Fitting a helical minibinder to an FeS cluster biogenesis protein

A surface that mixes oily side chains with acidic groups and exposed backbone poses a chemical problem: a binder must cover the nonpolar parts without leaving polar groups cut off from both water and a partner. The target here, an FeS cluster biogenesis domain-containing protein, presents such a surface, formed largely by loops and a helical stretch.

Target sequence: MLNIKFTDNAVDYLKRREILDKILILITDDGGGKYSIQGGSCSMGAHFSIIWLDKVDPDYPVKIANEQNVKIYTSDFDKTMLGPNMVMDYNAGSLSLSSDEGLLDGSVDIGNGAALLKANKNVQMGINRQC

Starting binder, 67 residues: NIFNELRKLAKEIFIETHDELMEIADELGKGTKIALKLKRFIRQVLFMIYKKVMKKIDEFDQEARNQ

Predicted complex (target, then binder):
């Protein structure tokens, strides 16, 4: 079962960003998806983003269980990059994501889903990503 | 269009390959530290390959749009 724990620091941060009550999706940023924030990364490590939305996205139907009542989802593809017993923490100005496998990303980005859809639609999505 | 179909195929191949390799990694002992470390390494390698494939598809898509 895919699950995550948001530490108190992470919950406080999401609340300050005013997205705690939004629909969130946790994605791997491959440089070309509709919610991609990062361009052209050539690193071996995956980079992850939390994307907030006002409504569910049917492309991301996989619920991530948590006890903090955060509405967070992912896709079958992104699930392959996630590990068991994830922890989202906020410390020293950065969100971090870890699991039983270790640190997954020490600098998780946050993105406005509606804004990203509009921006990526206007910049021929995927075509402008280099690496 | 054809390039979106290719992107969909690349994701399907990635998921299928990932699932097979995770099963092989679990032969070292499911839940053990060595199996978890191997799984993480495999995921990193597969994702790097996936990004290169997607980048190549994007390059072809751009070339076709510039015609």
């Amino acid at each position: 079962m895919l699950n995550i724990k948001f530490t108190d620091n992470a919950v406080d941060y999401l609340k300050r960003r005013e997205i705690l009550d939004k629909i969130l999706i946790l994605i791997t940023d491959d440089g070309g998806g509709k919610y991609s924030i990062q361009g052209g990364s050539c690193s071996m490590g995956a980079h992850f983003s939390i994307i907030w939305l006002d409504k569910v996205d049917p492309d991301y139907p996989v619920k991530i269980a948590n006890e903090q009542n955060v509405k967070i989802y992912t896709s079958d593809f992104d699930k392959t990059m996630l590990g068991p017993n994830m922890v989202m923490d906020y410390n020293a100005g950065s969100l971090s994501l870890s699991s039983d496998e270790g640190l997954l990303d020490g600098s998780v980005d946050i993105g406005n889903g509606a804004a990203l859809l509009k921006a990526n639609k206007n910049v021929q999505m995927g075509i402008n990503r280099q690496c | 269009n054809i390039f979106n179909e290719l992107r969909k195929l690349a994701k399907e191949i990635f998921i299928e390959t990932h699932d097979e390799l995770m099963e092989i990694a679990d032969e070292l002992g499911k839940g053990t530290k060595i199996a978890l470390k191997l799984k993480r390494f495999i995921r990193q390698v597969l994702f790097m390959i996936y990004k290169k494939v997607m980048k190549k598809i994007d390059e072809f898509d751009q070339e076709a749009r510039n015609q």

Structures and binding changes alike are computed, not measured in the lab. Each trial makes one substitution in the best binder so far, called the reference, and is judged against it. The substituted residue always belongs to the binder.

Trial 1 is R43->Y, in binder helix 2. The arginine forms a salt bridge with target E101, hydrogen-bonds to the backbone of target T80 and rests against target M81. Swapped into the reference, tyrosine is predicted to impair binding. The variant cannot be placed reliably on the target, so its contacts are unknown, though losing the charge pair is a plausible cause.

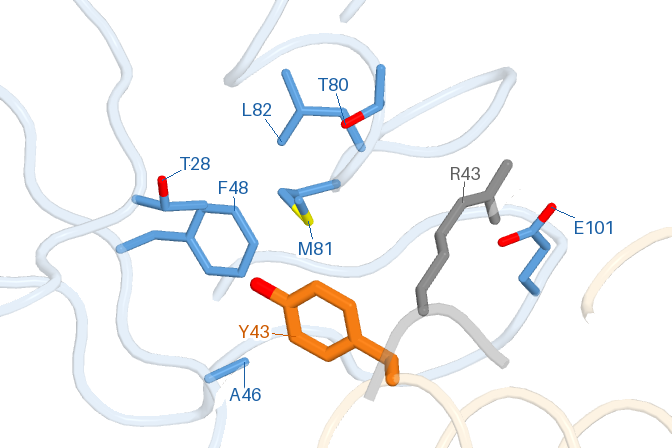
R43->Y near target T80, M81 and E101, with the old side chain gray, the new one orange and target residues blue. Here and below, any dashes link polar atoms that lie close in one sampled model; some don't hold up in repeat predictions, and the text doesn't count them.

Trial 2, K51->M, replaces a helix 2 lysine that hydrogen-bonds to the backbone of target S43. With this variant, interaction with the target is expected to be strongly favored, and it becomes the reference. Methionine nestles among target D30, C42, R129 and C131, while binder F47, D58 and D61 gain contacts with target G45, G126 and M125, respectively. A flexible, uncharged chain probably lets these loops settle against the helix.

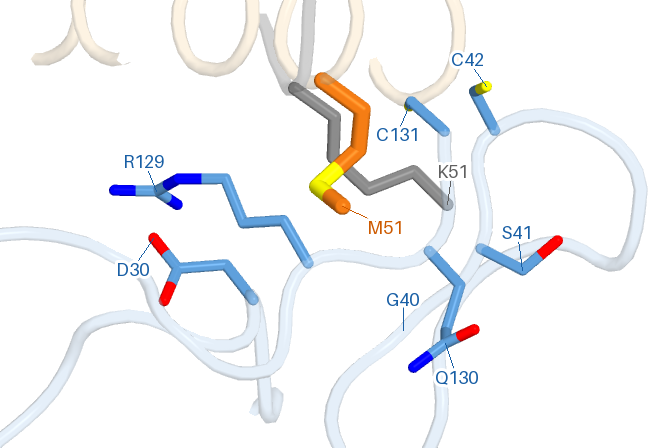
K51->M among target D30, C42, R129 and C131.

Trial 3, M51->R, puts a charge where methionine lies between the target's cysteine-bearing loops. The substitution seems to diminish predicted affinity sharply. Arginine hydrogen-bonds to the backbone of target S41 and S43, but methionine's packing is gone, and binder F47 loses target G45. Since lysine also does far worse here, backbone hydrogen bonds appear a poor trade for nonpolar packing.

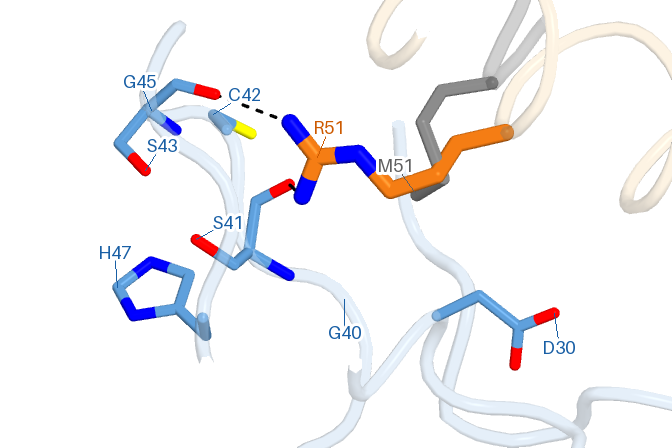
M51->R near target S41, C42 and S43.

Trial 4 is M48->I, at a helix 2 position touching target C42. The variant's computed affinity is maintained, and the reference stays. Isoleucine touches the same cysteine, suggesting that either aliphatic side chain can supply this contact.

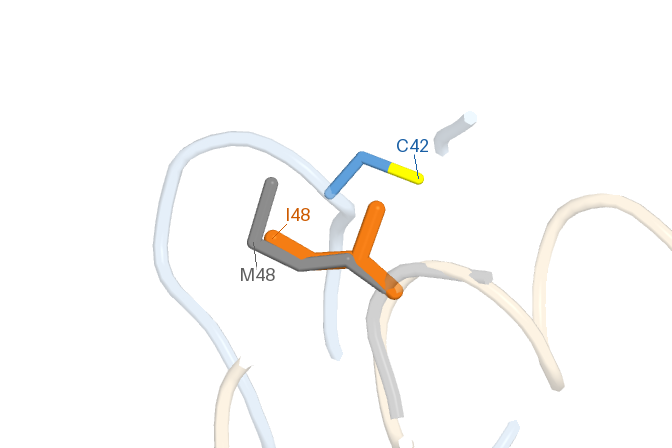
M48->I beside target C42.

Trial 5, M48->Y, offers target C42 an aromatic ring in place of methionine. By the model's reckoning, the variant is a weaker binder than the reference. Tyrosine still meets C42, but binder F47 loses target G45, and binder D61 and Q62 lose target M125. The bulkier ring may disturb how the helix sits, with effects well beyond its own position.

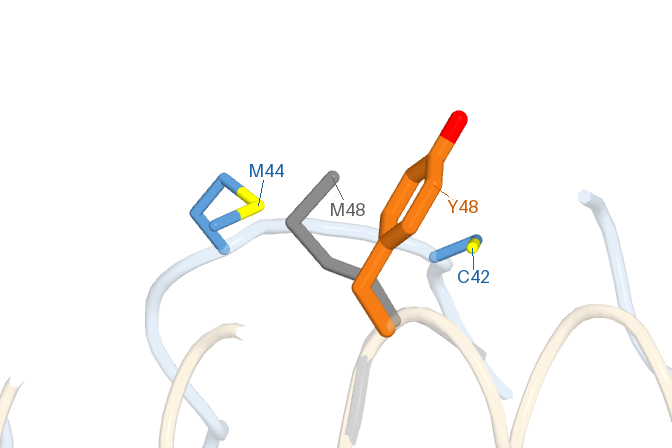
M48->Y beside target C42 and M44.

Trial 6 is K55->R, farther along helix 2, where lysine leans on target C131. The binder ends up binding worse in the prediction. Arginine keeps that contact and adds hydrogen bonds to the backbone of target S41 and R129. However, binder M51 loses target C131, binder D58 its hydrogen bond to target G126, and binder D61 its contact with target M125. The local gains apparently cost the neighbors too much.

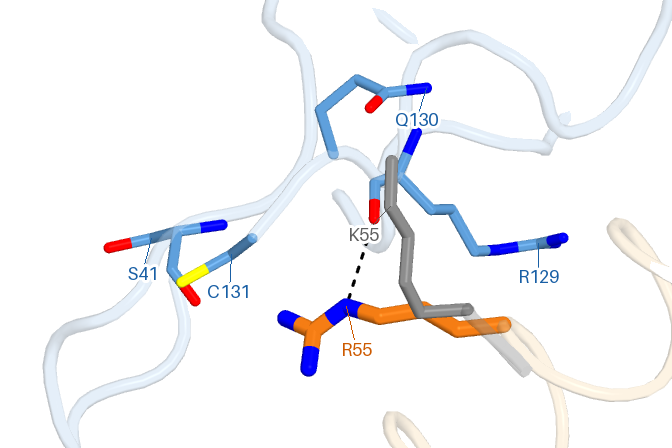
K55->R near target S41, R129 and C131.

Trial 7, R43->K, shortens the side chain that engages target T80, M81 and E101 while keeping its charge. Placed in the reference, lysine boosts predicted binding and is carried forward. It retains the E101 salt bridge and hydrogen-bonds to the target backbone at L82 instead of T80. Its compact ammonium group may fit between acid and backbone better than arginine's broad guanidinium.

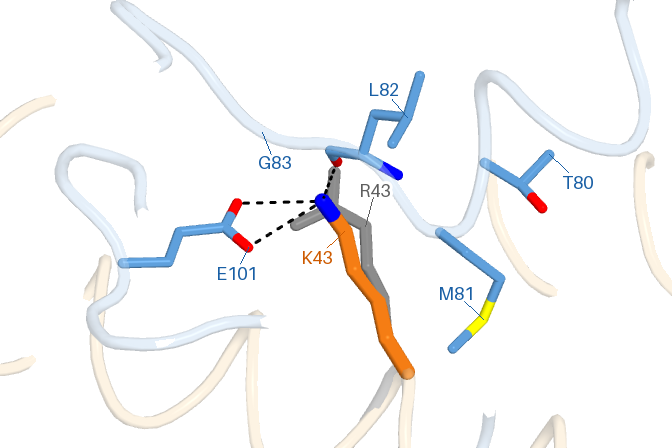
R43->K near target T80, M81, L82 and E101.

Trial 8 is R40->H, at a helix 2 arginine lying against target E101 and L104. With histidine, interaction with the target is expected to be disfavored. The ring reaches only E101, and other packing slips, including that of binder I15 on target D76. Histidine is shorter and mostly neutral, so it probably serves this acidic edge less well.

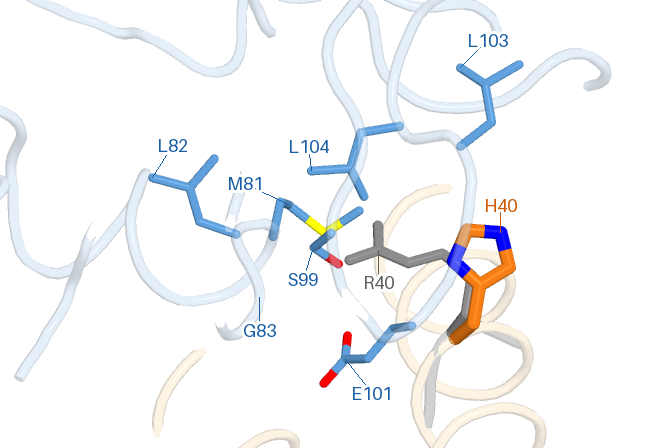
R40->H near target E101 and L104.

Trial 9, K43->L, replaces the lysine that links target E101 to the backbone of target L82 and touches target T80 and M81. Leucine seems to diminish modelled affinity greatly. Of those contacts, only M81 remains. A hydrocarbon can satisfy neither the carboxylate nor the backbone, which likely explains the penalty.

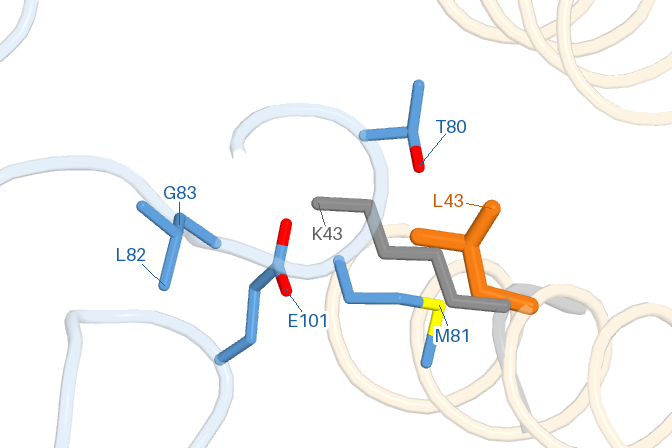
K43->L near target M81, L82 and E101.

Trial 10 moves to binder helix 1 with F14->I. The phenylalanine covers target F77, T80 and M81. The variant's predicted affinity increases, making it the new reference. Isoleucine touches only F77; meanwhile binder F47 trades target D30 for target G40, which binder M51 releases. The smaller side chain may let the surfaces sit together more comfortably, though the contacts alone do not explain the gain.

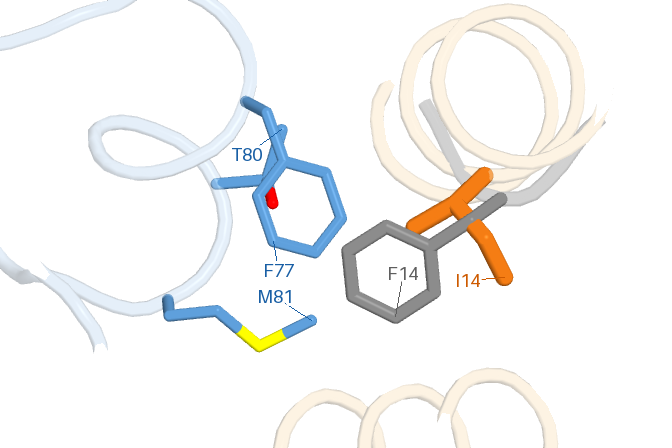
F14->I facing target F77, T80 and M81.

Trial 11, K55->I, removes the charge from the residue resting on target C131. By the model's reckoning, the variant is about as good a binder as the reference, which keeps its lysine. Isoleucine meets target R129, Q130 and C131, and binder K52 also reaches C131. A positive charge seems dispensable here, and the wider contact brings no clear benefit.

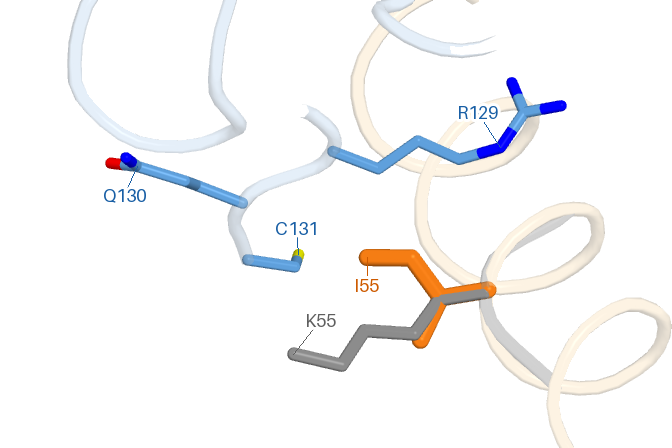
K55->I beside target R129, Q130 and C131.

Trial 12, K11->A, trims a helix 1 lysine that lies along target F77. The binder is predicted to end up binding about as well as before, and the substitution is not kept. Alanine only grazes F77, suggesting that the lysine's contact contributes little.

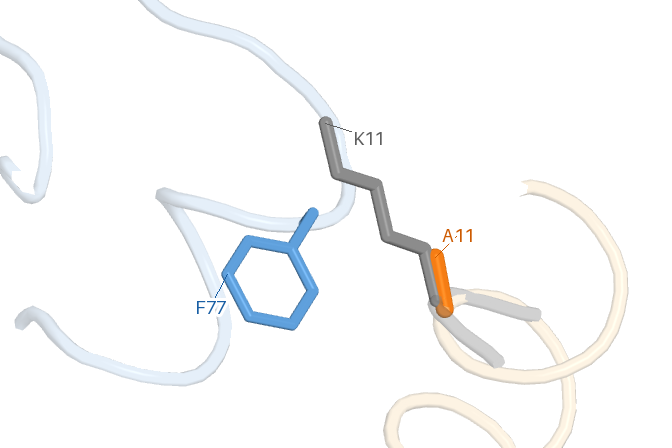
K11->A beside target F77.

Trial 13 is Y50->Q. This helix 2 tyrosine hydrogen-bonds to target D30 and presses against both that residue and target F77. Introduced into the reference, glutamine severely impairs computed binding. It preserves the hydrogen bond and the F77 contact but no longer packs against D30. The hydrogen bond alone thus seems insufficient; the broad, rigid ring probably matters too.

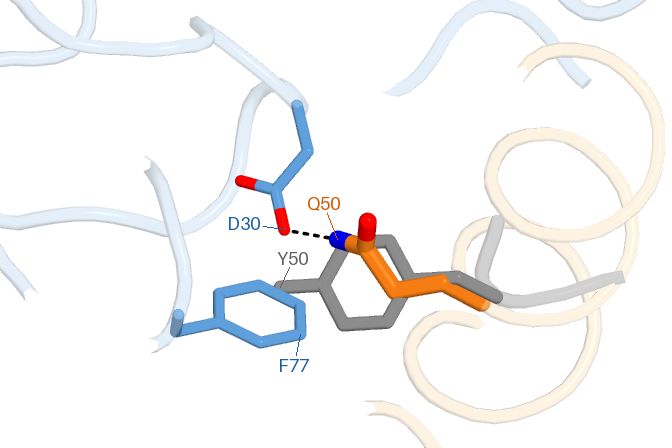
Y50->Q near target D30 and F77.

Trial 14 is R40->K. In the current reference, the arginine forms a salt bridge with target E101, touches target L104 and hydrogen-bonds to the backbone of target M81. With lysine, the interaction is expected to be essentially unaffected, so arginine stays. Lysine rests on E101 without the salt bridge and bonds to the backbone of target L103. Set beside histidine, this suggests that length and charge matter more than the exact partners.

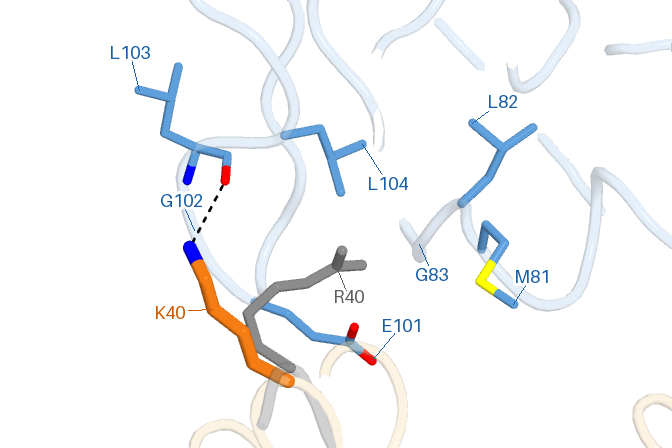
R40->K near target M81, E101, L103 and L104.

Trial 15, Q62->E, puts an acid near the end of helix 2, where glutamine touches target M125. The substitution seems to leave predicted affinity intact and is not adopted. Glutamate makes no lasting contact with the target, so the glutamine's contribution is probably minor.

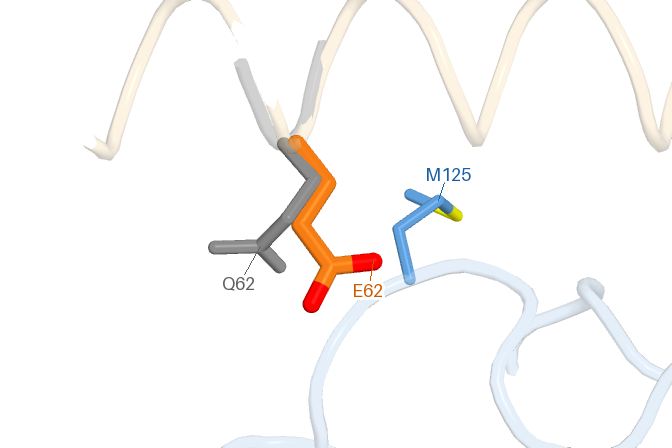
Q62->E beside target M125.

Trial 16, K11->F, gives an aromatic ring to the position where lysine contacts target F77. The variant's computed affinity decreases steeply. Phenylalanine scarcely brushes F77, but the same is true of the harmless alanine, so the contacts do not explain the drop. The ring's rigid bulk may be hard to accommodate.

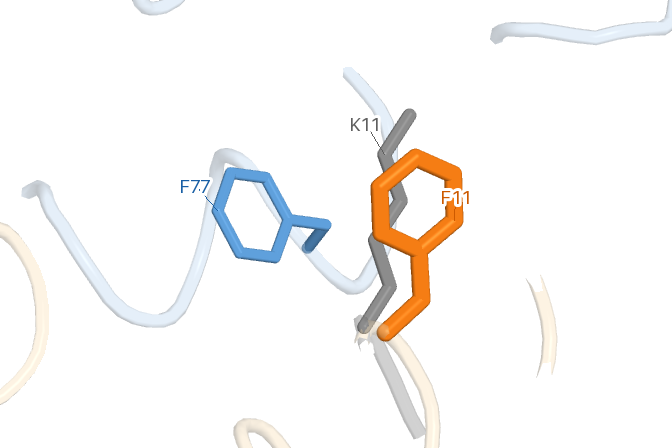
K11->F beside target F77.

Trial 17 is K43->F, at the lysine that pairs with target E101 and bonds to the backbone of target L82. As modelled, the variant is a much weaker binder than the reference. No trustworthy bound arrangement emerges. Together with tyrosine and leucine, the result points to a need for a positively charged hydrogen-bond donor here.

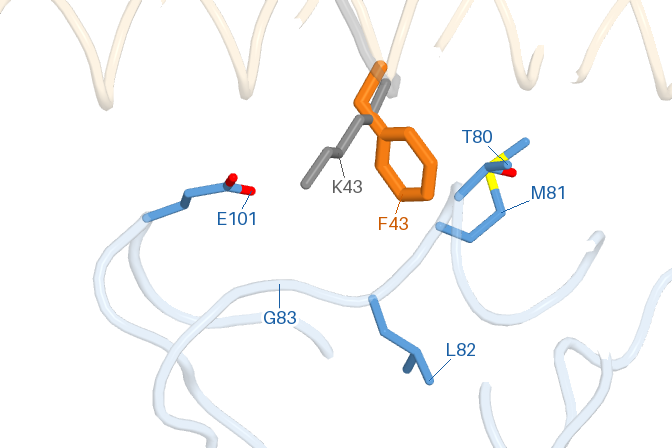
K43->F laid onto the earlier design's pose, near target M81, L82 and E101.

Trial 18, Y50->L, removes the ring that spans target D30 and F77, along with the hydroxyl bonded to D30. The binder ends up with poorer predicted binding. Leucine holds only F77, while binder K11 forms a salt bridge with target D30 and binder F47 also touches that aspartate. Neither leucine nor glutamine matches tyrosine, probably because each offers only part of its chemistry.

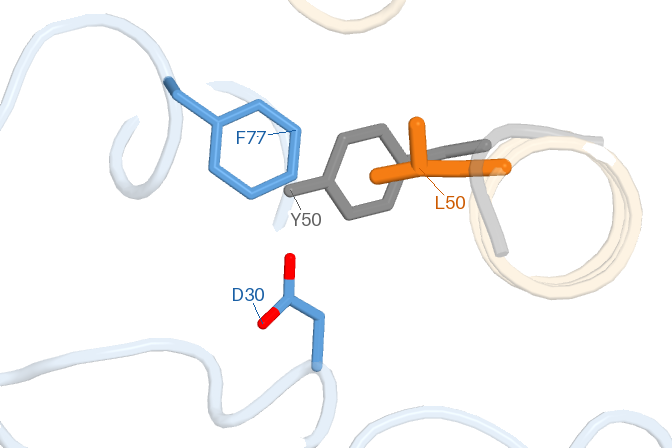
Y50->L near target D30 and F77.

Trial 19 is F47->L, in the middle of helix 2, where phenylalanine sits among target T28, G40, G45, A46 and M81. Swapped into the reference, leucine impairs modelled binding. It misses both glycines, while binder M48 loses target C42 and binder M51 loses target R129. Glycines leave the backbone exposed, and a flat ring likely covers it better than a shorter, branched chain.

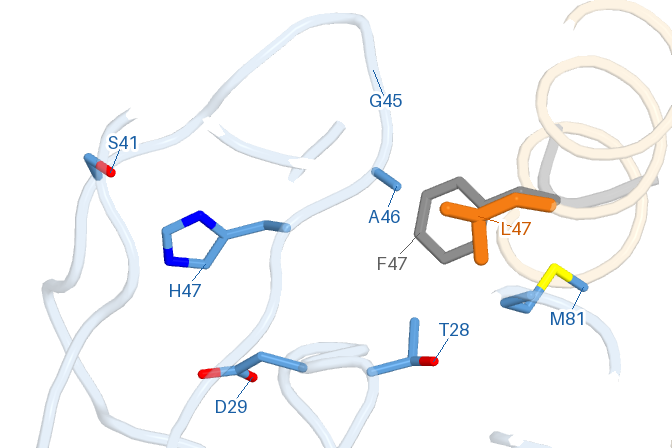
F47->L among target T28, G45, A46 and M81.

The best design overall carries F14->I + R43->K + K51->M. It is predicted to bind far better than the starting binder, and its interface is modelled with confidence.

Final sequence: NIFNELRKLAKEIIIETHDELMEIADELGKGTKIALKLKRFIKQVLFMIYMKVMKKIDEFDQEARNQ

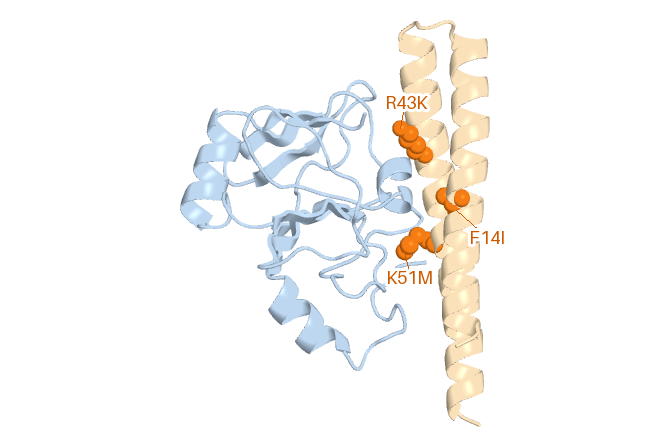
The final complex, with the target pale blue, the binder pale orange and side chains that differ from the start as orange spheres.

The predictions favor a binder whose second helix presents a well-fitted, largely nonpolar center: phenylalanine at 47 against the target's glycine-rich loop and M81, tyrosine at 50 across target D30 and F77, and methionine at 51 by target C42 and R129. Toward target E101, they favor long, positive side chains, with lysine best at binder position 43 and either arginine or lysine at 40. On helix 1, isoleucine is preferred to phenylalanine at 14, facing target F77. Binder I15 and H18 also contact that target helix but remain untested.

The predictions argue against uncharged residues at binder position 43, positive ones at 51, histidine at 40, arginine at 55, loss of the rings at 47 and 50, and added rings at 11 and 48. They tolerate alanine at 11, isoleucine at 48 or 55, and glutamate at 62. Across this site, they tend to favor side chains that suit the local chemistry and preserve their neighbors' packing over those that merely add hydrogen bonds.